The target is the tRNA-binding domain of the phenylalanine--tRNA ligase beta subunit from Bifidobacterium longum.

Target sequence: SQVTGPIVVGYVVDATPEPQKNGKTINWCHVDCGDEWNETDEDGNKVPRGIICGAPNMKAGEKVVVTLPGAVLPGDFKIEPRKTYGHISNGMCASERELGLGDNHNGIILLRQYGFSEAEYE

Starting minibinder sequence: MFNVVYIIEKDKKGAERVALIFDKETGKITKQSAYVFLKPNETLEELLERAKKIVEKLVKEFL

The two are predicted to dock like this:
């Protein structure tokens, strides 16, 4: 199936590891997706999105692929805000497998791992 | 065909662009990426359609 809805580049401002009682560690992250896609706080200010991420390669300073609430991924998997691990996660940092780009699920996509051409294509 | 995801990015100058991530399924996974930049008087929707045509052209020329 097709991927639909908003999928954007996000910059990971910070990622705080939070060990869980079940022995797993997740990251509570703030991901800057730009003013159009960032969260709006109670004062009306645009702030990075809060996102829970369990991927072992999550790291502050990386550019990642963020699937925003309203996006639909392969398998009719709808992205919604989720209350989890004591936080509200307002998006998901995607892996290649989650986007239907292959079987790689060792971690999320980090854009620096791909070579980007800045030349305009036409 | 290719598996392609179109990802929207606003750069630090405020210009919008599309980052492409695509894969060539020729028995091995090959990942490629590029930027396609918004032209003057072009909407984001038009940019995404142009990006699709760029991918189709690349597939035809290189595979």
């Amino acid at each position: 199936s097709q991927v639909t809805g908003p999928i954007v580049v996000g910059y990971v401002v910070d990622a705080t590891p939070e060990p869980q009682k079940n022995g797993k560690t997740i990251n509570w992250c703030h991901v800057d997706c730009g003013d159009e896609w960032n969260e709006t706080d109670e004062d009306g200010n645009k702030v990075p999105r809060g996102i829970i991420c369990g991927a072992p390669n999550m790291k502050a300073g990386e550019k990642v692929v963020v699937t925003l609430p309203g996006a639909v991924l392969p398998g009719d998997f709808k992205i919604e805000p989720r209350k989890t691990y004591g936080h509200i996660s307002n998006g998901m940092c995607a892996s290649e497998r989650e986007l239907g780009l292959g079987d790689n699920h060792n971690g999320i996509i980090l854009l620096r791992q791909y070579g980007f051409s800045e030349a305009e294509y036409e | 065909m290719f598996n392609v995801v179109y990802i929207i990015e606003k750069d630090k100058k405020g210009a919008e662009r599309v980052a492409l991530i695509f894969d060539k399924e020729t028995g091995k996974i090959t990942k490629q990426s590029a930027y396609v930049f918004l032209k003057p008087n072009e909407t984001l929707e038009e940019l995404l359609e142009r990006a699709k045509k760029i991918v189709e052209k690349l597939v035809k020329e290189f595979l």

Every structure and binding outcome here is a computational prediction, not a measurement.

Does N3→Q + E25→K outperform the starting design, the first parent, at binding? The binder's N3, on its first strand, hydrogen-bonds to the backbone of target G100, while its loop residue E25 has no steady partner on the target.

No, it is predicted to underperform. The mutant has no reliable modelled position on the target, so its contacts cannot show which substitution is responsible.

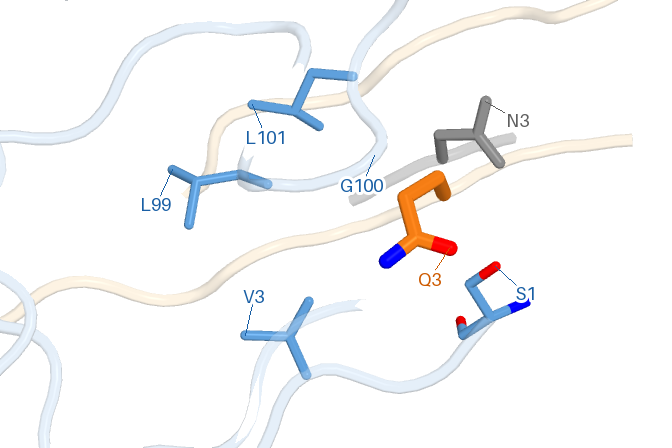
N3→Q near target L99, G100 and L101, with the old side chain gray, the new one orange and target residues blue. Each close-up shows one of several predicted models, with close polar atoms joined by dashes; a bond that most other predictions lack is treated as absent in the text.

Is it true that N3→Q + F37→T + L38→K would leave binding unaffected? In the parent, N3 bonds to target G100, F37 on the third strand rests against target E118, and L38 makes no lasting contact from its loop.

No, predicted binding drops. The docking becomes uncertain, and the cause cannot be assigned to any one substitution.

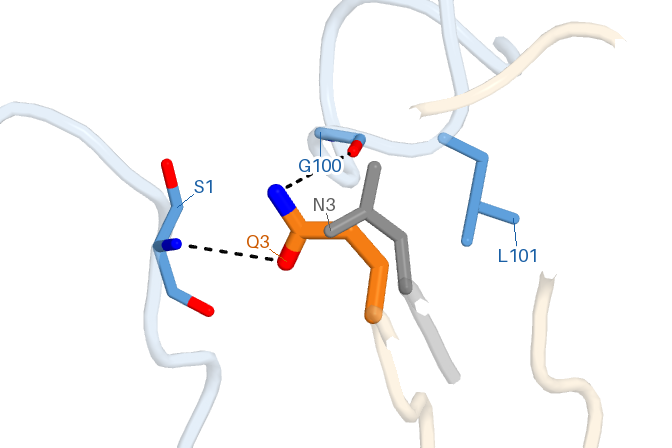
N3→Q beside target S1, G100 and L101.

Does N3→E + E9→P + S33→R improve binding, or is it a liability? Besides N3, this replaces the binder's first-strand E9, which touches target V9 and forms a salt bridge with target K63. Binder S33, on the third strand, sits against target Y114 and F116 and bonds to the backbone of G115.

It is a large liability in the prediction, and no trustworthy complex emerges. Proline may distort the strand as well as removing the salt bridge, and arginine may crowd the target's aromatic rings.

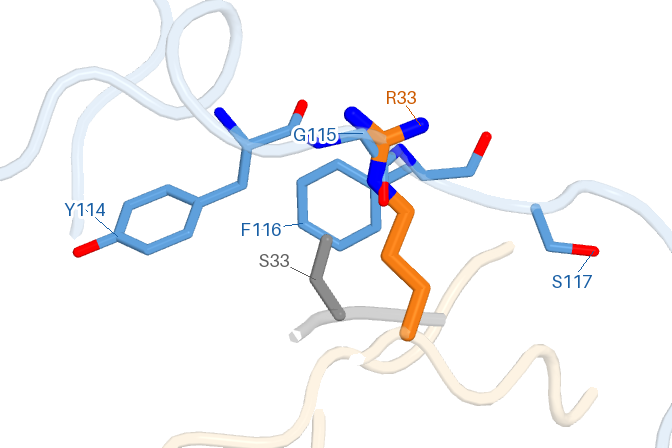
S33→R, overlaid on the parent's pose, with target Y114, G115 and F116.

What is the expected binding outcome of N3→Y + E9→G + I54→E? The parent's N3 and E9 reach target G100 and K63, respectively, and its helix residue I54 lies against target Y121 and E122.

Much diminished binding is predicted, with no clear placement on the target. Glycine cannot form the salt bridge and tends to destabilize strands, while a glutamate at binder position 54 could repel target E122.

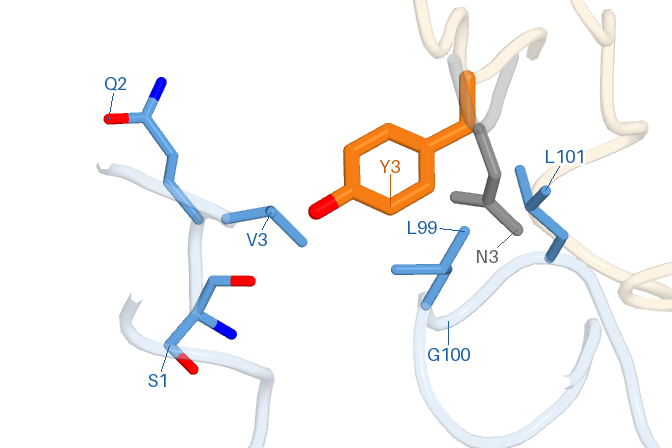
N3→Y, overlaid on the parent's pose, near target V3, L99, G100 and L101.

If V4→W + R17→D + S33→V were made, would the binder lose grip? Its V4 only grazes target L101, its second-strand R17 lies near the likewise positive target K63, and its S33 meets target Y114, G115 and F116.

Yes, its predicted grip loosens greatly, and the bound arrangement is unresolved. Losing the serine hydroxyl or adding a bulky tryptophan may outweigh any relief of charge repulsion.

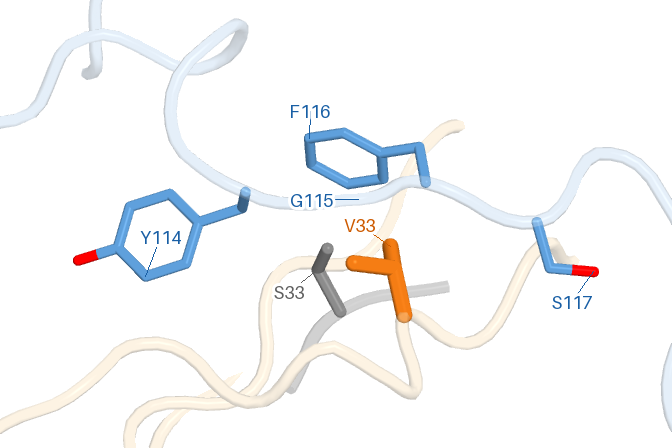
S33→V, set on the parent's pose, beside target Y114, G115 and F116.

How does N3→Q + A19→Y + L38→K stack up against the parent, still the starting design? Binder N3 bonds to target G100, binder A19 on the second strand touches target F116, and binder L38 has no regular partner.

Ahead of it in predicted binding, so this mutant becomes the parent. Its Y19 reaches target V9 and L111 as well as F116, its Q3 lies against target G100 and L101, and its K38 stays unengaged. Binder Y35 adds a backbone hydrogen bond with target A119, and binder R17 is no longer close to target K63, though the salt bridge from binder R50 to target E120 is lost. Tyrosine plausibly fills hydrophobic space that alanine leaves open, but it is not tested alone.

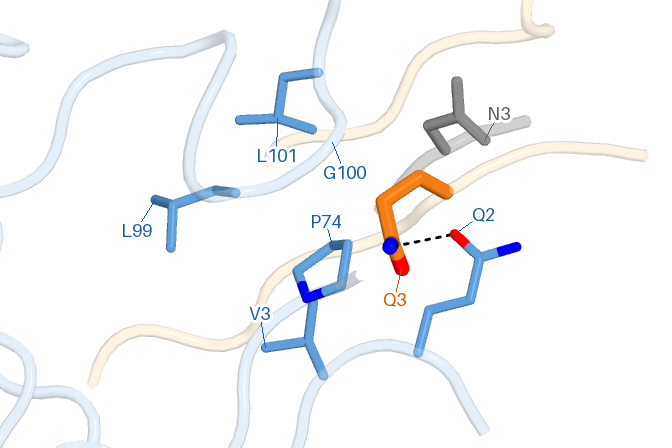
N3→Q with target P74, L99, G100 and L101.

Does I21→F + K31→R + Y35→A outperform the new parent? Binder I21, on the second strand, nestles among target L101, Y114 and F116. Binder K31 forms a salt bridge with target E96, bonds to the backbone of L101 and touches Y114. Binder Y35 lies along target F116, S117 and E118.

No, it is computed to underperform. The mutant's F21 adds contact with target L111, but its R31 holds none of the lysine's partners, and its A35 keeps only the backbone bonds to target S117 and A119. The lost side-chain contacts probably cost more than the new ring supplies.

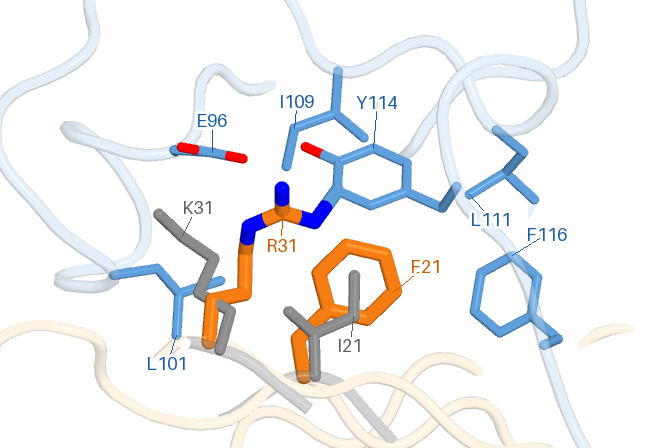
I21→F + K31→R among target E96, L101, L111, Y114 and F116.

Is it true that Y6→F + E9→Q would leave binding unaffected? On the binder's first strand, Y6 just brushes target I7, while E9 touches target V9 and pairs with target K63.

No, predicted binding falls sharply, leaving no dependable pose. Glutamine keeps roughly the shape of glutamate without its charge, which suggests that the salt bridge matters, although the lost tyrosine hydroxyl could contribute.

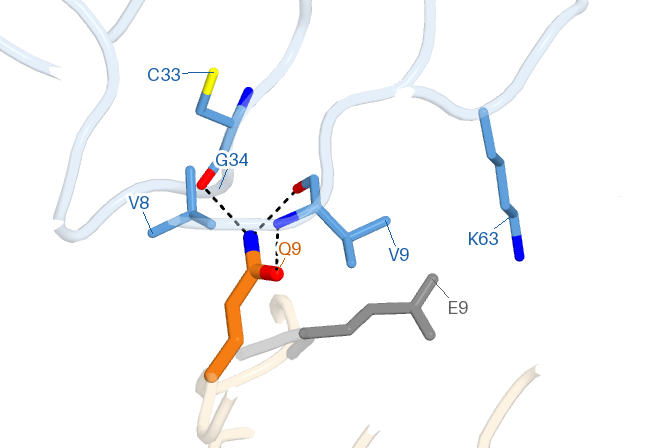
E9→Q near target V8, V9 and K63.

Does Q3→M + I21→V + Y35→F improve binding, or is it a liability? The parent's Q3 meets target G100 and L101, its I21 meets target L101, Y114 and F116, and its Y35 covers target F116 through E118.

It is predicted to be a serious liability. Each substitution is modest, removing an amide, a carbon or a hydroxyl, and without a credible complex the contacts do not explain so large a drop.

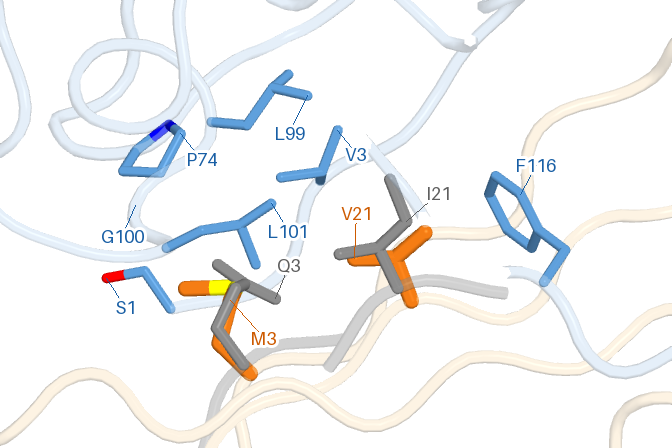
Q3→M + I21→V with target L99, G100, L101 and F116.

What is the expected outcome of Q3→V + I8→Y + E9→R? All lie on the binder's first strand, where Q3 touches target G100 and L101, I8 pairs backbone to backbone with target I7 and V9, and E9 bridges to target K63.

Predicted binding is far weaker, and the mutant cannot be placed with confidence. Arginine would put a positive charge beside the target's lysine, a plausible penalty whatever the other substitutions do.

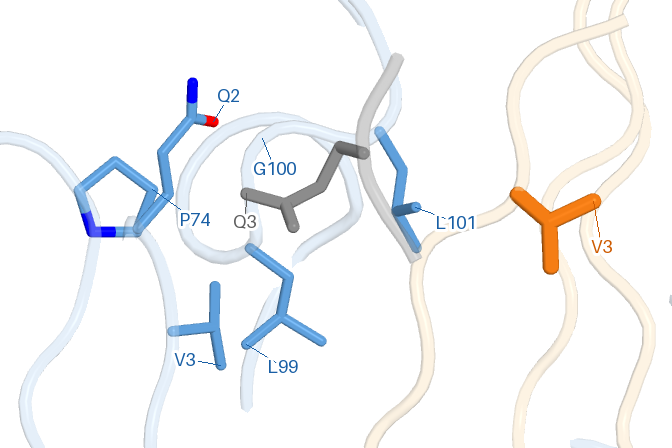
Q3→V, superimposed on the parent's pose, near target L99, G100 and L101.

Would an E9→S + I21→V mutant lose grip on the target? The parent's E9 contacts target V9 and K63, and its I21 sits among target L101, Y114 and F116.

Yes, its modelled grip loosens a great deal, with no settled binding mode. Serine is short and uncharged, and valine offers less hydrophobic surface, so two parts of the interface may weaken together.

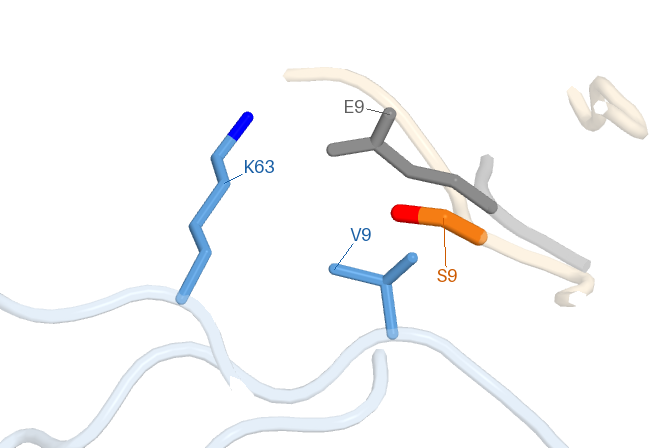
E9→S, overlaid on the parent's pose, with target V9 and K63.

How does F37→T + N41→D compare with the parent? Binder F37 leans on target E118, while binder N41 sits in a loop without a consistent target contact.

It comes out ahead in the prediction and becomes the parent. Its T37 hydrogen-bonds to target E118, its D41 remains unengaged, and its K39 loses a salt bridge to target E122. A hydroxyl may suit the target's glutamate better than a nonpolar ring does. Yet F37→T also appears in an earlier losing mutant, so any benefit seems to depend on the accompanying residues.

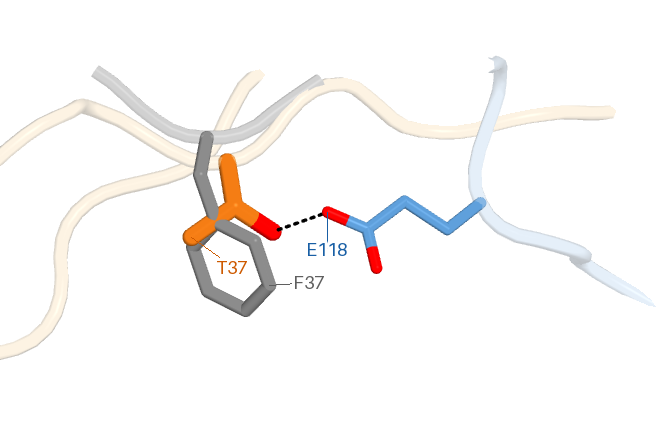
F37→T beside target E118.

Does Y6→H + E9→I outperform this parent? Binder Y6 makes only glancing contact with target I7, and binder E9 still meets target V9 and K63.

No, it is predicted to underperform by a wide margin, and its placement is unreliable. Isoleucine suits a strand and could touch the target's valine, but it cannot pair with the lysine. That again points to charge, though the histidine may share the blame.

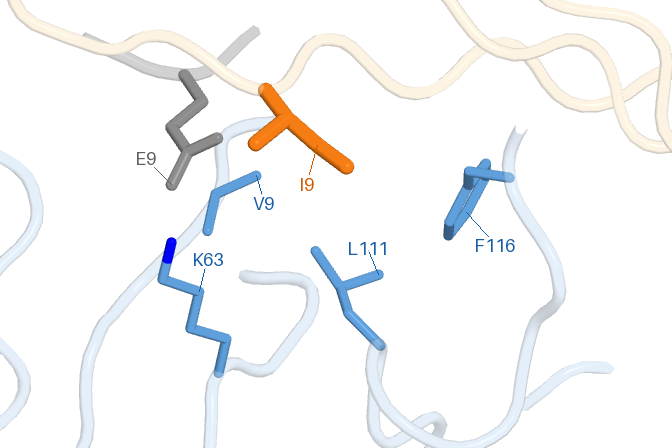
E9→I, set on the parent's pose, near target V9, K63, L111 and F116.

Is it true that A15→I + F22→I + E25→K would leave binding unaffected? On the binder's second strand, A15 has no steady target contact and F22 only skims target L101. Binder E25, in the following loop, is also unengaged.

No, predicted binding rises, and this mutant becomes the parent. Neither isoleucine holds the target, but binder K25 now hydrogen-bonds to the backbone of target G100, and binder D23 to that of target G102. The substitutions may together settle this turn against the target's loop. E25→K is also part of the losing first mutant, so the lysine is no guarantee of a gain.

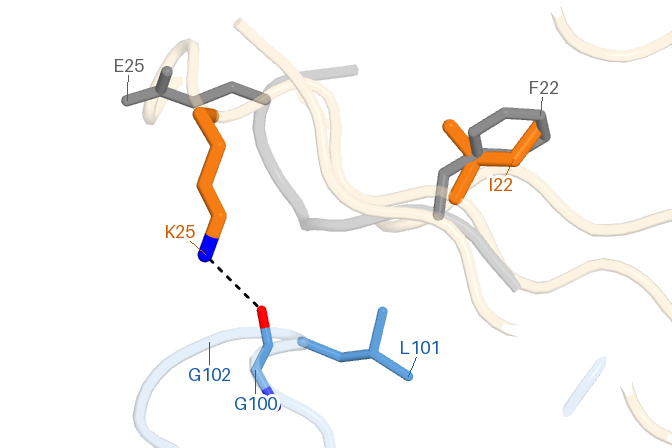
F22→I + E25→K near target G100, L101 and G102.

Does F62→N + L63→E improve binding, or is it a liability? These residues end the binder chain, and neither keeps contact with the target.

Neither; it is predicted to be about neutral, and the parent is kept. The polar replacements also stay off the interface, which probably explains why they matter so little.

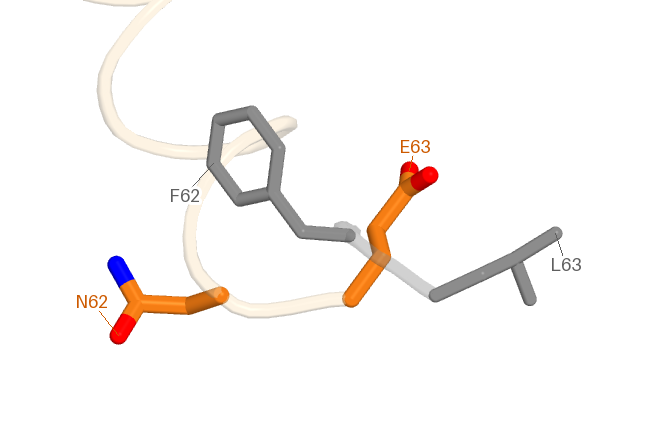
F62→N + L63→E, with the parent overlaid on the mutant's pose and no target residue near enough to draw.

What is the expected binding outcome of I7→K + E9→D + I54→L? The binder's I7 rests on the target's I7, V8, V9 and V65, its E9 pairs with target K63, and its I54 touches target A119 and Y121.

Greatly diminished binding is expected, with no convincing pose. Lysine would bring a charge into a hydrophobic patch, and aspartate, although negative, may be too short for the salt bridge. Neither effect can be separated from that of the leucine.

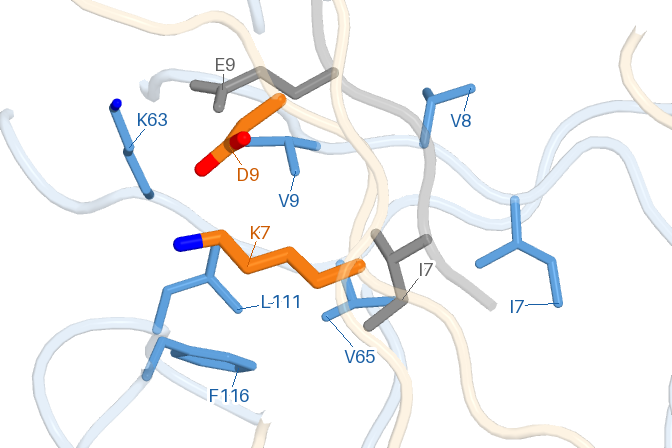
I7→K + E9→D, superimposed on the parent's pose, with target I7, V8, V9, K63 and V65.

Which design is best overall? It carries N3→Q + A15→I + A19→Y + F22→I + E25→K + F37→T + L38→K + N41→D, and it is predicted to bind far better than the start, with a confidently modelled interface.

Final sequence: MFQVVYIIEKDKKGIERVYLIIDKKTGKITKQSAYVTKKPDETLEELLERAKKIVEKLVKEFL

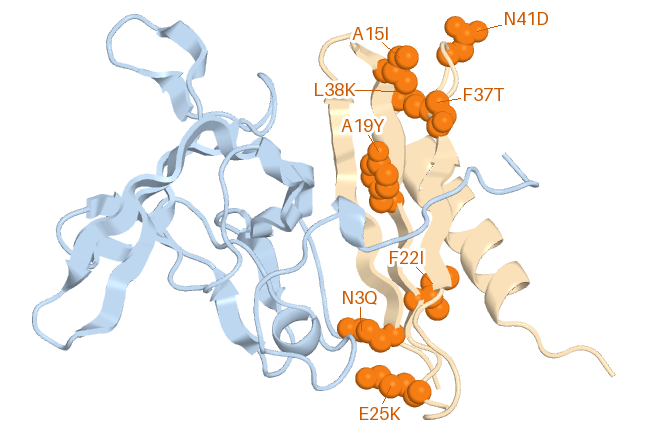
The whole final complex, with the target pale blue, the binder pale orange and side chains that differ from the start as orange spheres.

What does this target want from a binder?

The predictions favor backbone pairing at two places, binder position 8 with target I7 and V9, and binder position 35 with target S117 and A119. They also favor a broad hydrophobic face. Aliphatic side chains at binder positions 5 and 7 cover target I7, V9, V65, L99 and L101, while the binder's Y19, I21 and Y35 gather around target F116. A small serine at binder position 33 fits beside target Y114, and binder I54 meets target Y121.

Around that face, the favored designs pair binder E9 with target K63 and binder K31 with target E96. Polar residues at binder positions 3, 23 and 25 bond to the target's backbone from L99 to G102, and binder T37 bonds to target E118.

The clearest thing to avoid is replacing binder E9: every mutant that does so is predicted to bind far worse, although each carries other substitutions too. With the same caveat, the predictions disfavor a charge at binder position 7, a smaller residue at 21, arginine at 31, more bulk at 33 and loss of the tyrosine at 35.